# Recognition of FliT by a nanobody

The target was the flagellar protein FliT from Methylococcales: MTNKITDLQQLIALSRQMLEKAESESWDELFVLEEQRRALIGLFFSEPVQQQYAEDVSVGIQSIMTIDRKLMELGLRKKLELEQTLHQIDQGKKAVKAYTD

The starting binder was a nanobody (VHH) of 124 residues: QVQLVESGGGLVQAGGSLRLSCAASRRLSDTSTVAWFRQAPGKEREFVAKIIWGRGRTTYGDSVKGRFTISRDKGKNTVYLQMDSLKPEDTAVYYCAAGRYAVLTSSEEDFDYWGQGTQVTVSS

In silico complex, binder last:
């Protein structure tokens, strides 16, 4: 029973590690951590949450959701950066092609 | 990053009261946890109380239940520890600590930011 709180604290810690990897643009490591977290979340919720832990679990989920919103923001920012870079490459490619004809 | 500054410590006679304050340098999020720990000379640091910033849920160490009250003022970005019925055993340096996200345990290693501490001395 005390393991539920410790397990949930570990889920929060894993989520923080994911955010650190996203902030450092270590996307391959992030995806490995996401797979690990997904498995642990599945195990954690495979049994019903006892009433005595409901509030603590709710608070922990709120922290994880807050982290996930930040993760989604960082992912979108990176996508937009890549779209801009691909646009610049495409413009350069068109210029080179016109010149070499 | 958050800086925490404690205040309100001092000398008080047994049976008296003190109110400690912990001011945070920036706005805390609703998921943040703020706690008080204390360390008497020659002893390990001991959990005193914690509060979840957004929901206001509180947890107390066994040695202070019924005597100490943790609270927060979101407008002032400050956490308080009201200490009543003080005993000489409450003499310690009191530290404010904060977790960036929820801290569901009472373990000091789960907190990210720490204040410098404020001395509380309870005389007989």
């Amino acid at each position: 029973m005390t393991n539920k709180i410790t397990d949930l604290q570990q889920l929060i810690a894993l989520s923080r590690q994911m955010l650190e990897k996203a902030e450092s643009e270590s996307w391959d490591e992030l995806f490995v951590l996401e797979e690990q977290r997904r498995a642990l979340i599945g195990l954690f919720f495979s049994e019903p949450v006892q009433q005595q832990y409901a509030e603590d679990v709710s608070v922990g989920i709120q922290s994880i959701m807050t982290i996930d919103r930040k993760l989604m923001e960082l992912g979108l920012r990176k996508k937009l950066e890549l779209e801009q870079t691909l646009h610049q490459i495409d413009q350069g490619k068109k210029a080179v092609k016109a010149y070499t004809d | 990053q958050v800086q925490l500054v404690e205040s309100g410590g001092g000398l008080v006679q047994a049976g008296g009261s003190l109110r400690l304050s912990c001011a945070a340098s920036r706005r805390l999020s609703d998921t943040s946890t703020v706690a008080w720990f204390r360390q008497a000379p020659g002893k390990e640091r001991e959990f005193v109380a914690k509060i979840i910033w957004g929901r206001g849920r509180t947890t107390y160490g066994d040695s202070v239940k019924g005597r100490f009250t943790i609270s927060r003022d979101k407008g002032k970005n400050t956490v308080y520890l009201q200490m009543d019925s003080l005993k000489p055993e409450d003499t310690a340096v009191y530290y404010c600590a904060a977790g960036r996200y929820a801290v569901l345990t009472s373990s000091e290693e789960d907190f990210d930011y720490w204040g410098q501490g404020t001395q509380v001395t309870v005389s007989s």

Residues are numbered sequentially along each chain, not by an antibody scheme. The site lay on two helical stretches of the target, from I5 to L19 and from Q52 to K70. It combined the hydrophobic L8, I12, V59 and I67 with polar residues such as Q9 and S63, the acidic E55 and D56, and the basic R16 and K70.

All three binding loops of the nanobody reached this surface: CDR1 through T31, CDR2 through I52, R55 and R57, and CDR3 through Y101, A102, L104, T105, D110 and D112. The structures and binding outcomes described here were all predicted by computation, not measured. Each design was made from, and compared with, the best one so far, called the reference.

## 1. R57K and Y101L

In the computational screen, R57K with Y101L was predicted to weaken binding. In the reference, binder R57 formed salt bridges with target E55 and D56, while binder Y101 lay against target R16, S63 and I67 and hydrogen-bonded to K70. The variant could not be placed reliably on the target. Lysine kept the charge but lacked arginine's broad guanidinium group, and leucine lacked tyrosine's ring and hydroxyl, so either loss could have mattered. The starting design remained the reference.

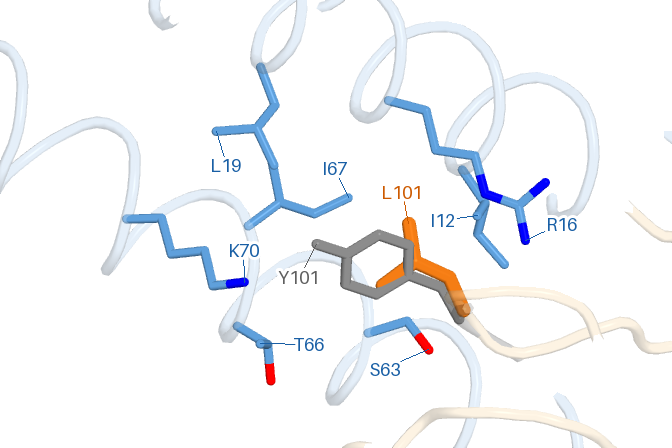
Y101L among target residues including R16, S63, I67 and K70, with the old side chain in gray, the new one in orange and the target's residues in blue. The close-ups each come from a single predicted structure, whose polar contacts are dashed; the discussion ignores those that don't recur across predictions.

## 2. S107D

The predicted effect of S107D on binding was roughly neutral. Neither serine nor aspartate at this CDR3 position touched the target consistently, so the added negative charge probably had little to attract or repel. The substitution was not kept.

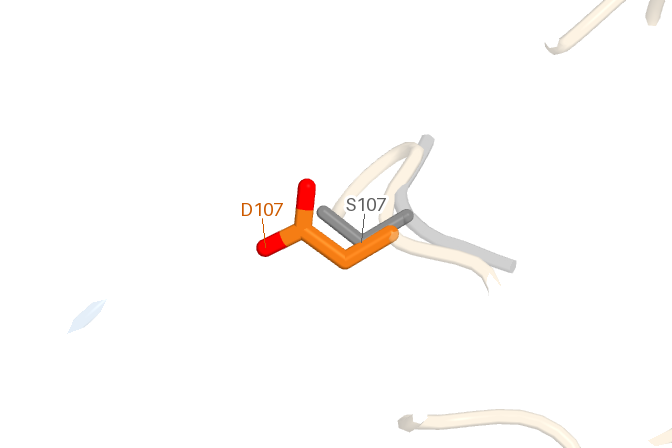
S107D, with no target residue near enough to be drawn.

## 3. A102G and S106T

The variant carrying A102G and S106T was expected to be about as able to bind as the reference. Binder A102 had rested on target V59 and made backbone hydrogen bonds to Q9 and S63. Glycine kept only the bond to S63, and binder I52 also lost its contact with V59. Position 106 made no lasting contact in either form. The contacts did not explain why these losses were tolerated, and neither substitution was retained.

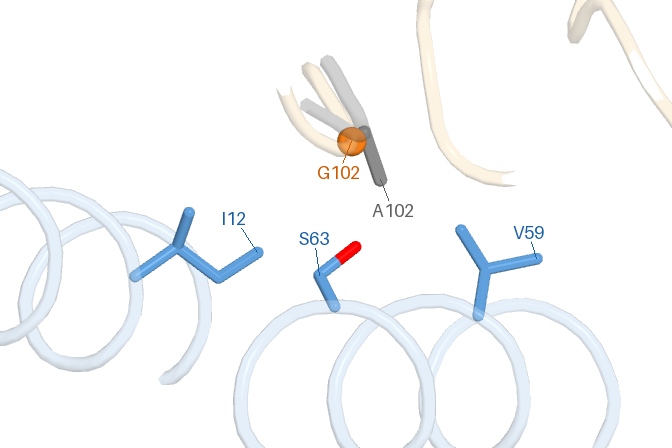
A102G beside target I12, V59 and S63.

## 4. G54S and F111Y

When G54S and F111Y were modeled together, the complex was stabilized. Neither position 54 in CDR2 nor position 111 in CDR3 engaged the target steadily, before or after. Elsewhere, binder T31 gained contact with target T66, and binder D110 gained a backbone hydrogen bond to target R16. The benefit may have been indirect, through the shape of the loops, and could not be assigned to either substitution alone. Both entered the new reference.

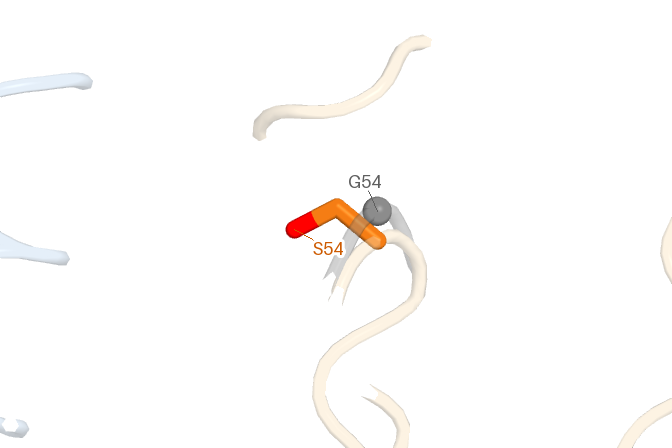
G54S, with no target residue within drawing range.

## 5. R57A

In the screen, R57A was predicted to weaken binding greatly. The arginine had paired with target E55 and D56, whereas alanine only grazed E55. The backbone hydrogen bond between binder D110 and target R16 also disappeared. Because this substitution was made alone, it gave good grounds to infer that the acidic patch favored a long, positively charged partner. R57 was kept.

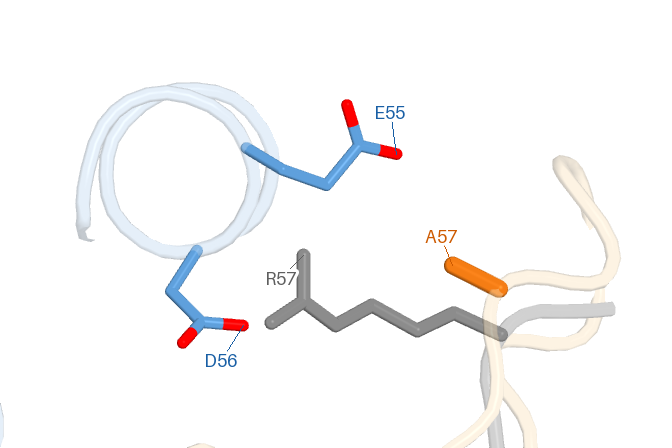
R57A opposite target E55 and D56.

## 6. I52F

The computed effect of I52F on binding was positive. Both isoleucine and phenylalanine at this CDR2 position sat against target V59, and the improvement came despite the loss of the backbone hydrogen bond from binder D110 to target R16. The larger, flat ring may have covered the valine more fully, although the contacts alone did not establish this. F52 joined S54 and Y111 in the reference.

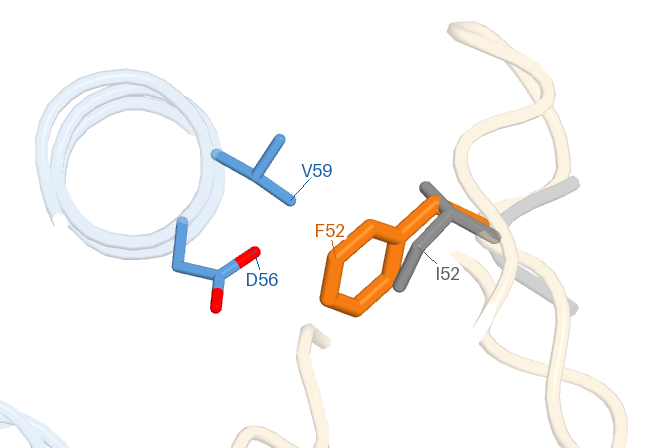
I52F beside target D56 and V59.

## 7. R100E

The R100E variant was predicted to be far less able to bind the target. Binder R100 in CDR3 lay close to target R16, so reversing its charge might in principle have turned repulsion into attraction. Instead, no dependable binding arrangement emerged, and the contacts offered no explanation. The arginine may have supported the conformation of its own loop, and it was left in place.

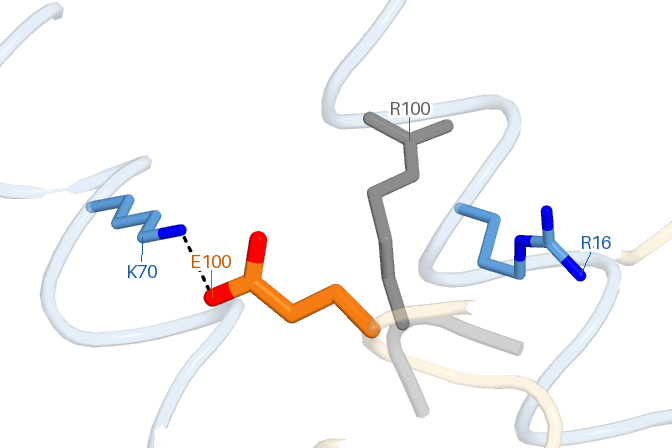
R100E with target R16 and K70.

## 8. D112S

When D112S was modeled, the complex was strongly destabilized. Binder D112 in CDR3 had formed a salt bridge with target R16, while serine made no persistent contact. Binder A102 also lost its backbone hydrogen bond to target Q9, and binder R100 was no longer close to R16. The result suggested that R16 needed an acidic partner, which may also have helped to position the loop. The reference was unchanged.

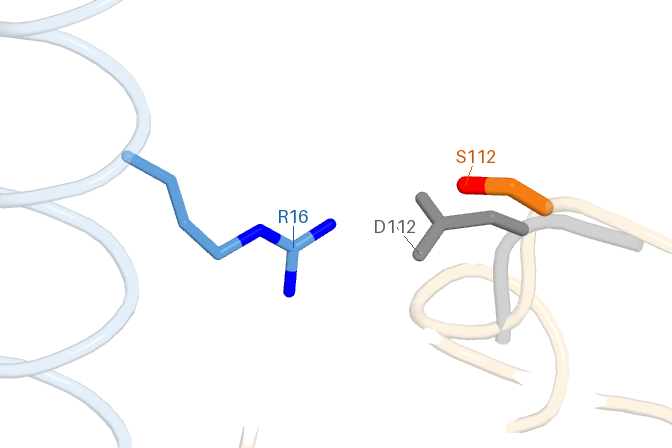
D112S with target R16.

## 9. R55N and Y101S

The screen predicted much weaker binding for R55N with Y101S. Binder R55 had hydrogen-bonded to target S58 and leaned on V59, but asparagine merely brushed V59. Serine at 101 still touched target R16, yet gave up the tyrosine's contacts with S63, I67 and K70. A new salt bridge from binder R100 to target E20 evidently did not compensate. Both shorter side chains covered less of the site, so either could have been responsible, and both were discarded.

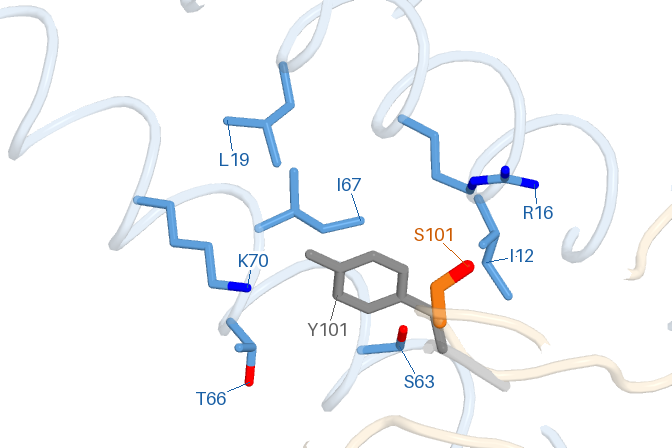
Y101S among target residues including R16, S63, I67 and K70.

## 10. F52L

The predicted effect of F52L on binding was negative. Leucine still met target V59, and binder D110 regained its backbone hydrogen bond to target R16. Phenylalanine had now outperformed both isoleucine and leucine, which suggested that size or aromatic shape mattered here beyond hydrophobicity alone. F52 stayed.

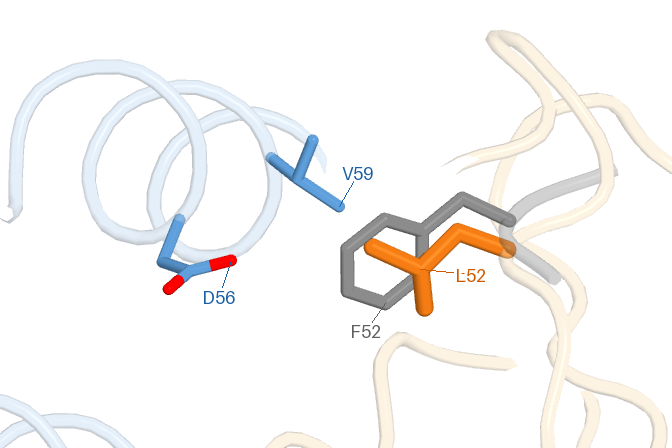
F52L beside target D56 and V59.

## 11. Y101D and D112M

Together, Y101D and D112M were expected to leave the nanobody about equally able to bind. Methionine at 112 lost the salt bridge to target R16, but aspartate at 101 formed its own and touched target I12, while giving up the tyrosine's contacts with S63, I67 and K70. Binder T31 shifted from target T66 to Q62 and S63, binder F52 gained contact with target D56, and binder A102 lost contact with target V59.

Set beside D112S, this result suggested that the acidic partner for R16 could be supplied from another position in CDR3. With no clear gain, the pair was not carried forward.

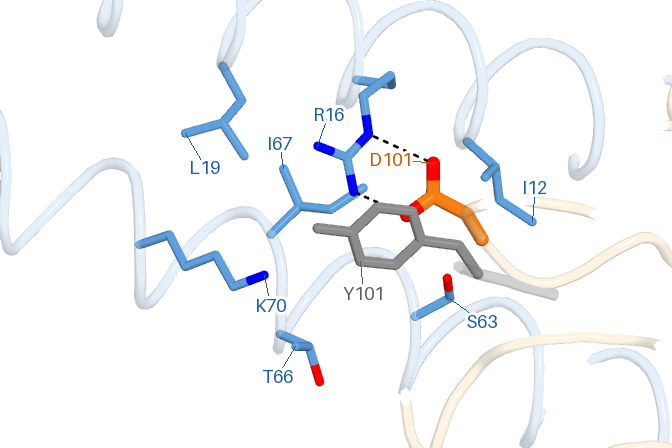
Y101D among target residues including I12, R16, S63 and K70.

## 12. R57Y and L104R

When R57Y and L104R were modeled, the complex was severely destabilized. In the reference, binder L104 nestled against target L8, I12 and D56, and its backbone hydrogen-bonded to Q9. The variant had no trustworthy placement from which to read new contacts. Tyrosine removed the positive charge facing target E55 and D56, and arginine brought a charge to a largely hydrophobic spot. Either change could have been costly, and neither was kept.

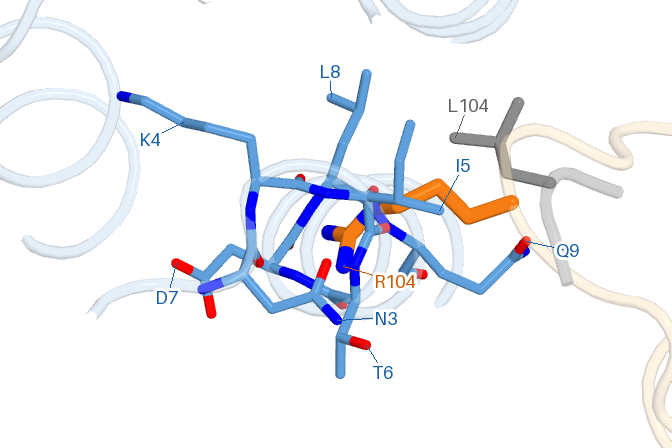
L104R laid onto the earlier design's pose, with target residues N3 through Q9.

## 13. L104H and D112W

In the screen, L104H with D112W was predicted to weaken binding sharply. The bound geometry was again uncertain. Histidine was more polar than the leucine that had met target L8 and I12, and tryptophan could not form the aspartate's salt bridge with target R16. Unlike design 11, this pair supplied no replacement acid. The two effects could not be separated, and the reference stood.

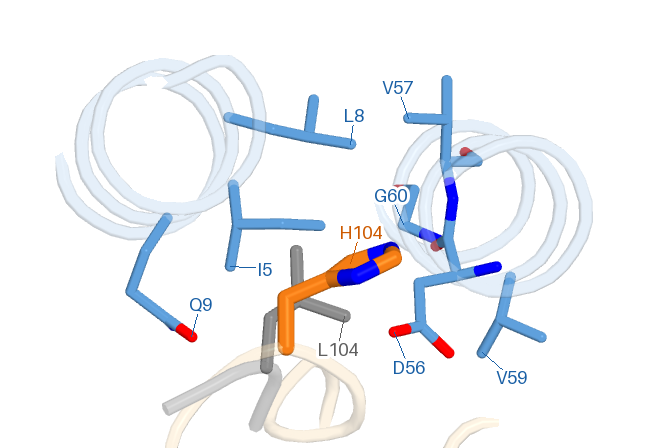
L104H laid onto the earlier design's pose, near target residues including L8, Q9, D56 and V59.

## 14. T105S and D112L

The computed effect of T105S with D112L on binding was strongly negative. Binder T105 had rested against target Q9, and binder D112 had paired with target R16, but the variant's contacts could not be determined. Losing the acid was a plausible cause, given the result for D112S alone, although losing the threonine's methyl group may have contributed. Both substitutions were dropped.

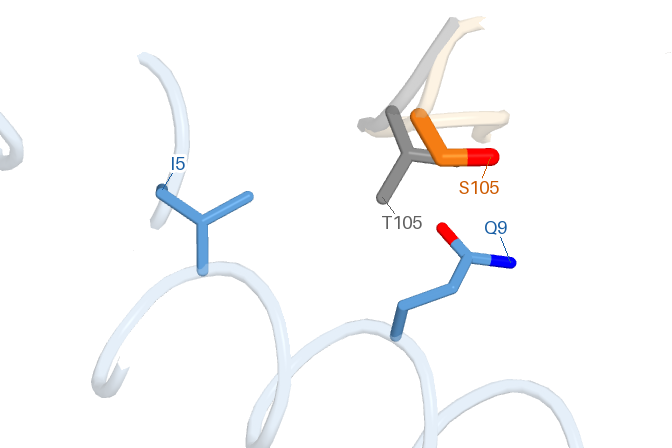
T105S beside target I5 and Q9.

## 15. T31H and R57T

The variant with T31H and R57T was predicted to be much less able to bind. Binder T31 in CDR1 had touched only target T66, whereas histidine hydrogen-bonded to it and also reached Q62 and S63. Threonine at 57 touched and hydrogen-bonded to target E55, but the salt bridges to E55 and D56 were gone. In keeping with R57A, the lost charge probably outweighed the new neutral contacts, though T31H was not tested alone. Neither substitution was adopted.

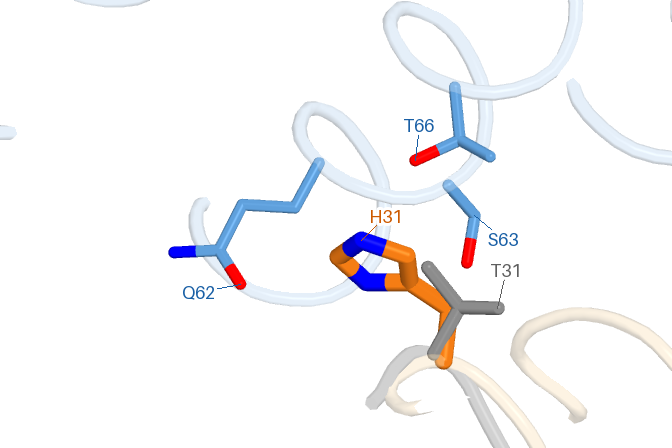
T31H beside target Q62, S63 and T66.

## 16. Y101W and L104Y

When Y101W and L104Y were modeled, the complex was greatly destabilized. Both enlarged CDR3 side chains that already lay against the target, Y101 at R16, S63 and I67, and L104 at L8, I12 and D56. Crowding at either position was a possible cause, but the variant's orientation was too uncertain to confirm it. The reference was retained.

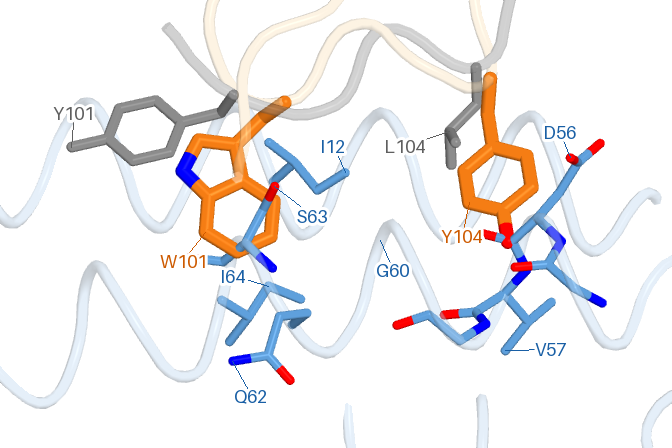
Y101W and L104Y laid onto the earlier design's pose, with target residues including I12, D56, G60 and S63.

## The resulting nanobody

The best design overall was design 6, carrying I52F, G54S and F111Y: QVQLVESGGGLVQAGGSLRLSCAASRRLSDTSTVAWFRQAPGKEREFVAKIFWSRGRTTYGDSVKGRFTISRDKGKNTVYLQMDSLKPEDTAVYYCAAGRYAVLTSSEEDYDYWGQGTQVTVSS

It was predicted to bind far better than the starting nanobody, although confidence in its modeled interface was only moderate.

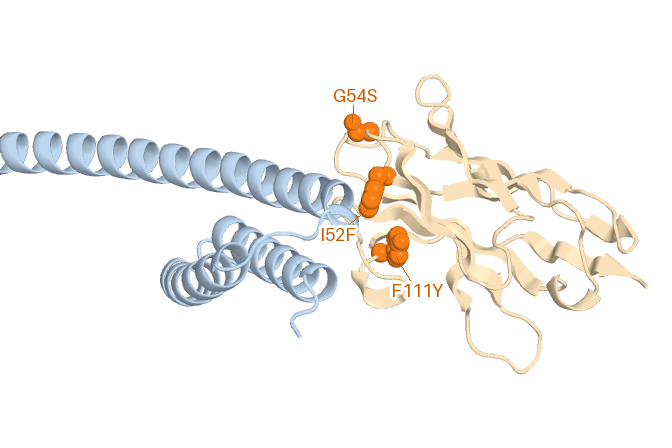
The whole final complex, with the target in pale blue, the binder in pale orange and the side chains that differ from the start as orange spheres.

## What FliT wants from a binder

The predictions favored complementary charges on both helical stretches. Binder position 57 was best served by arginine, facing target E55 and D56. Target R16 appeared to need an acid, provided by binder D112 or, in one paired substitution, by D101.

For the hydrophobic surface, the predictions favored phenylalanine at binder position 52 over target V59, and leucine at 104 against target L8 and I12. Binder Y101 spanned both stretches, R55 hydrogen-bonded to target S58, and the CDR3 backbone engaged target Q9 and S63. The preferences at binder positions 55, 101 and 104 were less certain, since these were changed only alongside other residues. Away from the direct contacts, binder S54 and Y111 were favored as a pair.

The predictions argued against replacing binder R57, leaving target R16 without an acidic partner, or shrinking binder F52 to an aliphatic residue. Designs with a charged, polar or bulkier residue at binder position 104 also fared poorly, as did reversing the charge of binder R100, even though it lay beside a like charge on the target.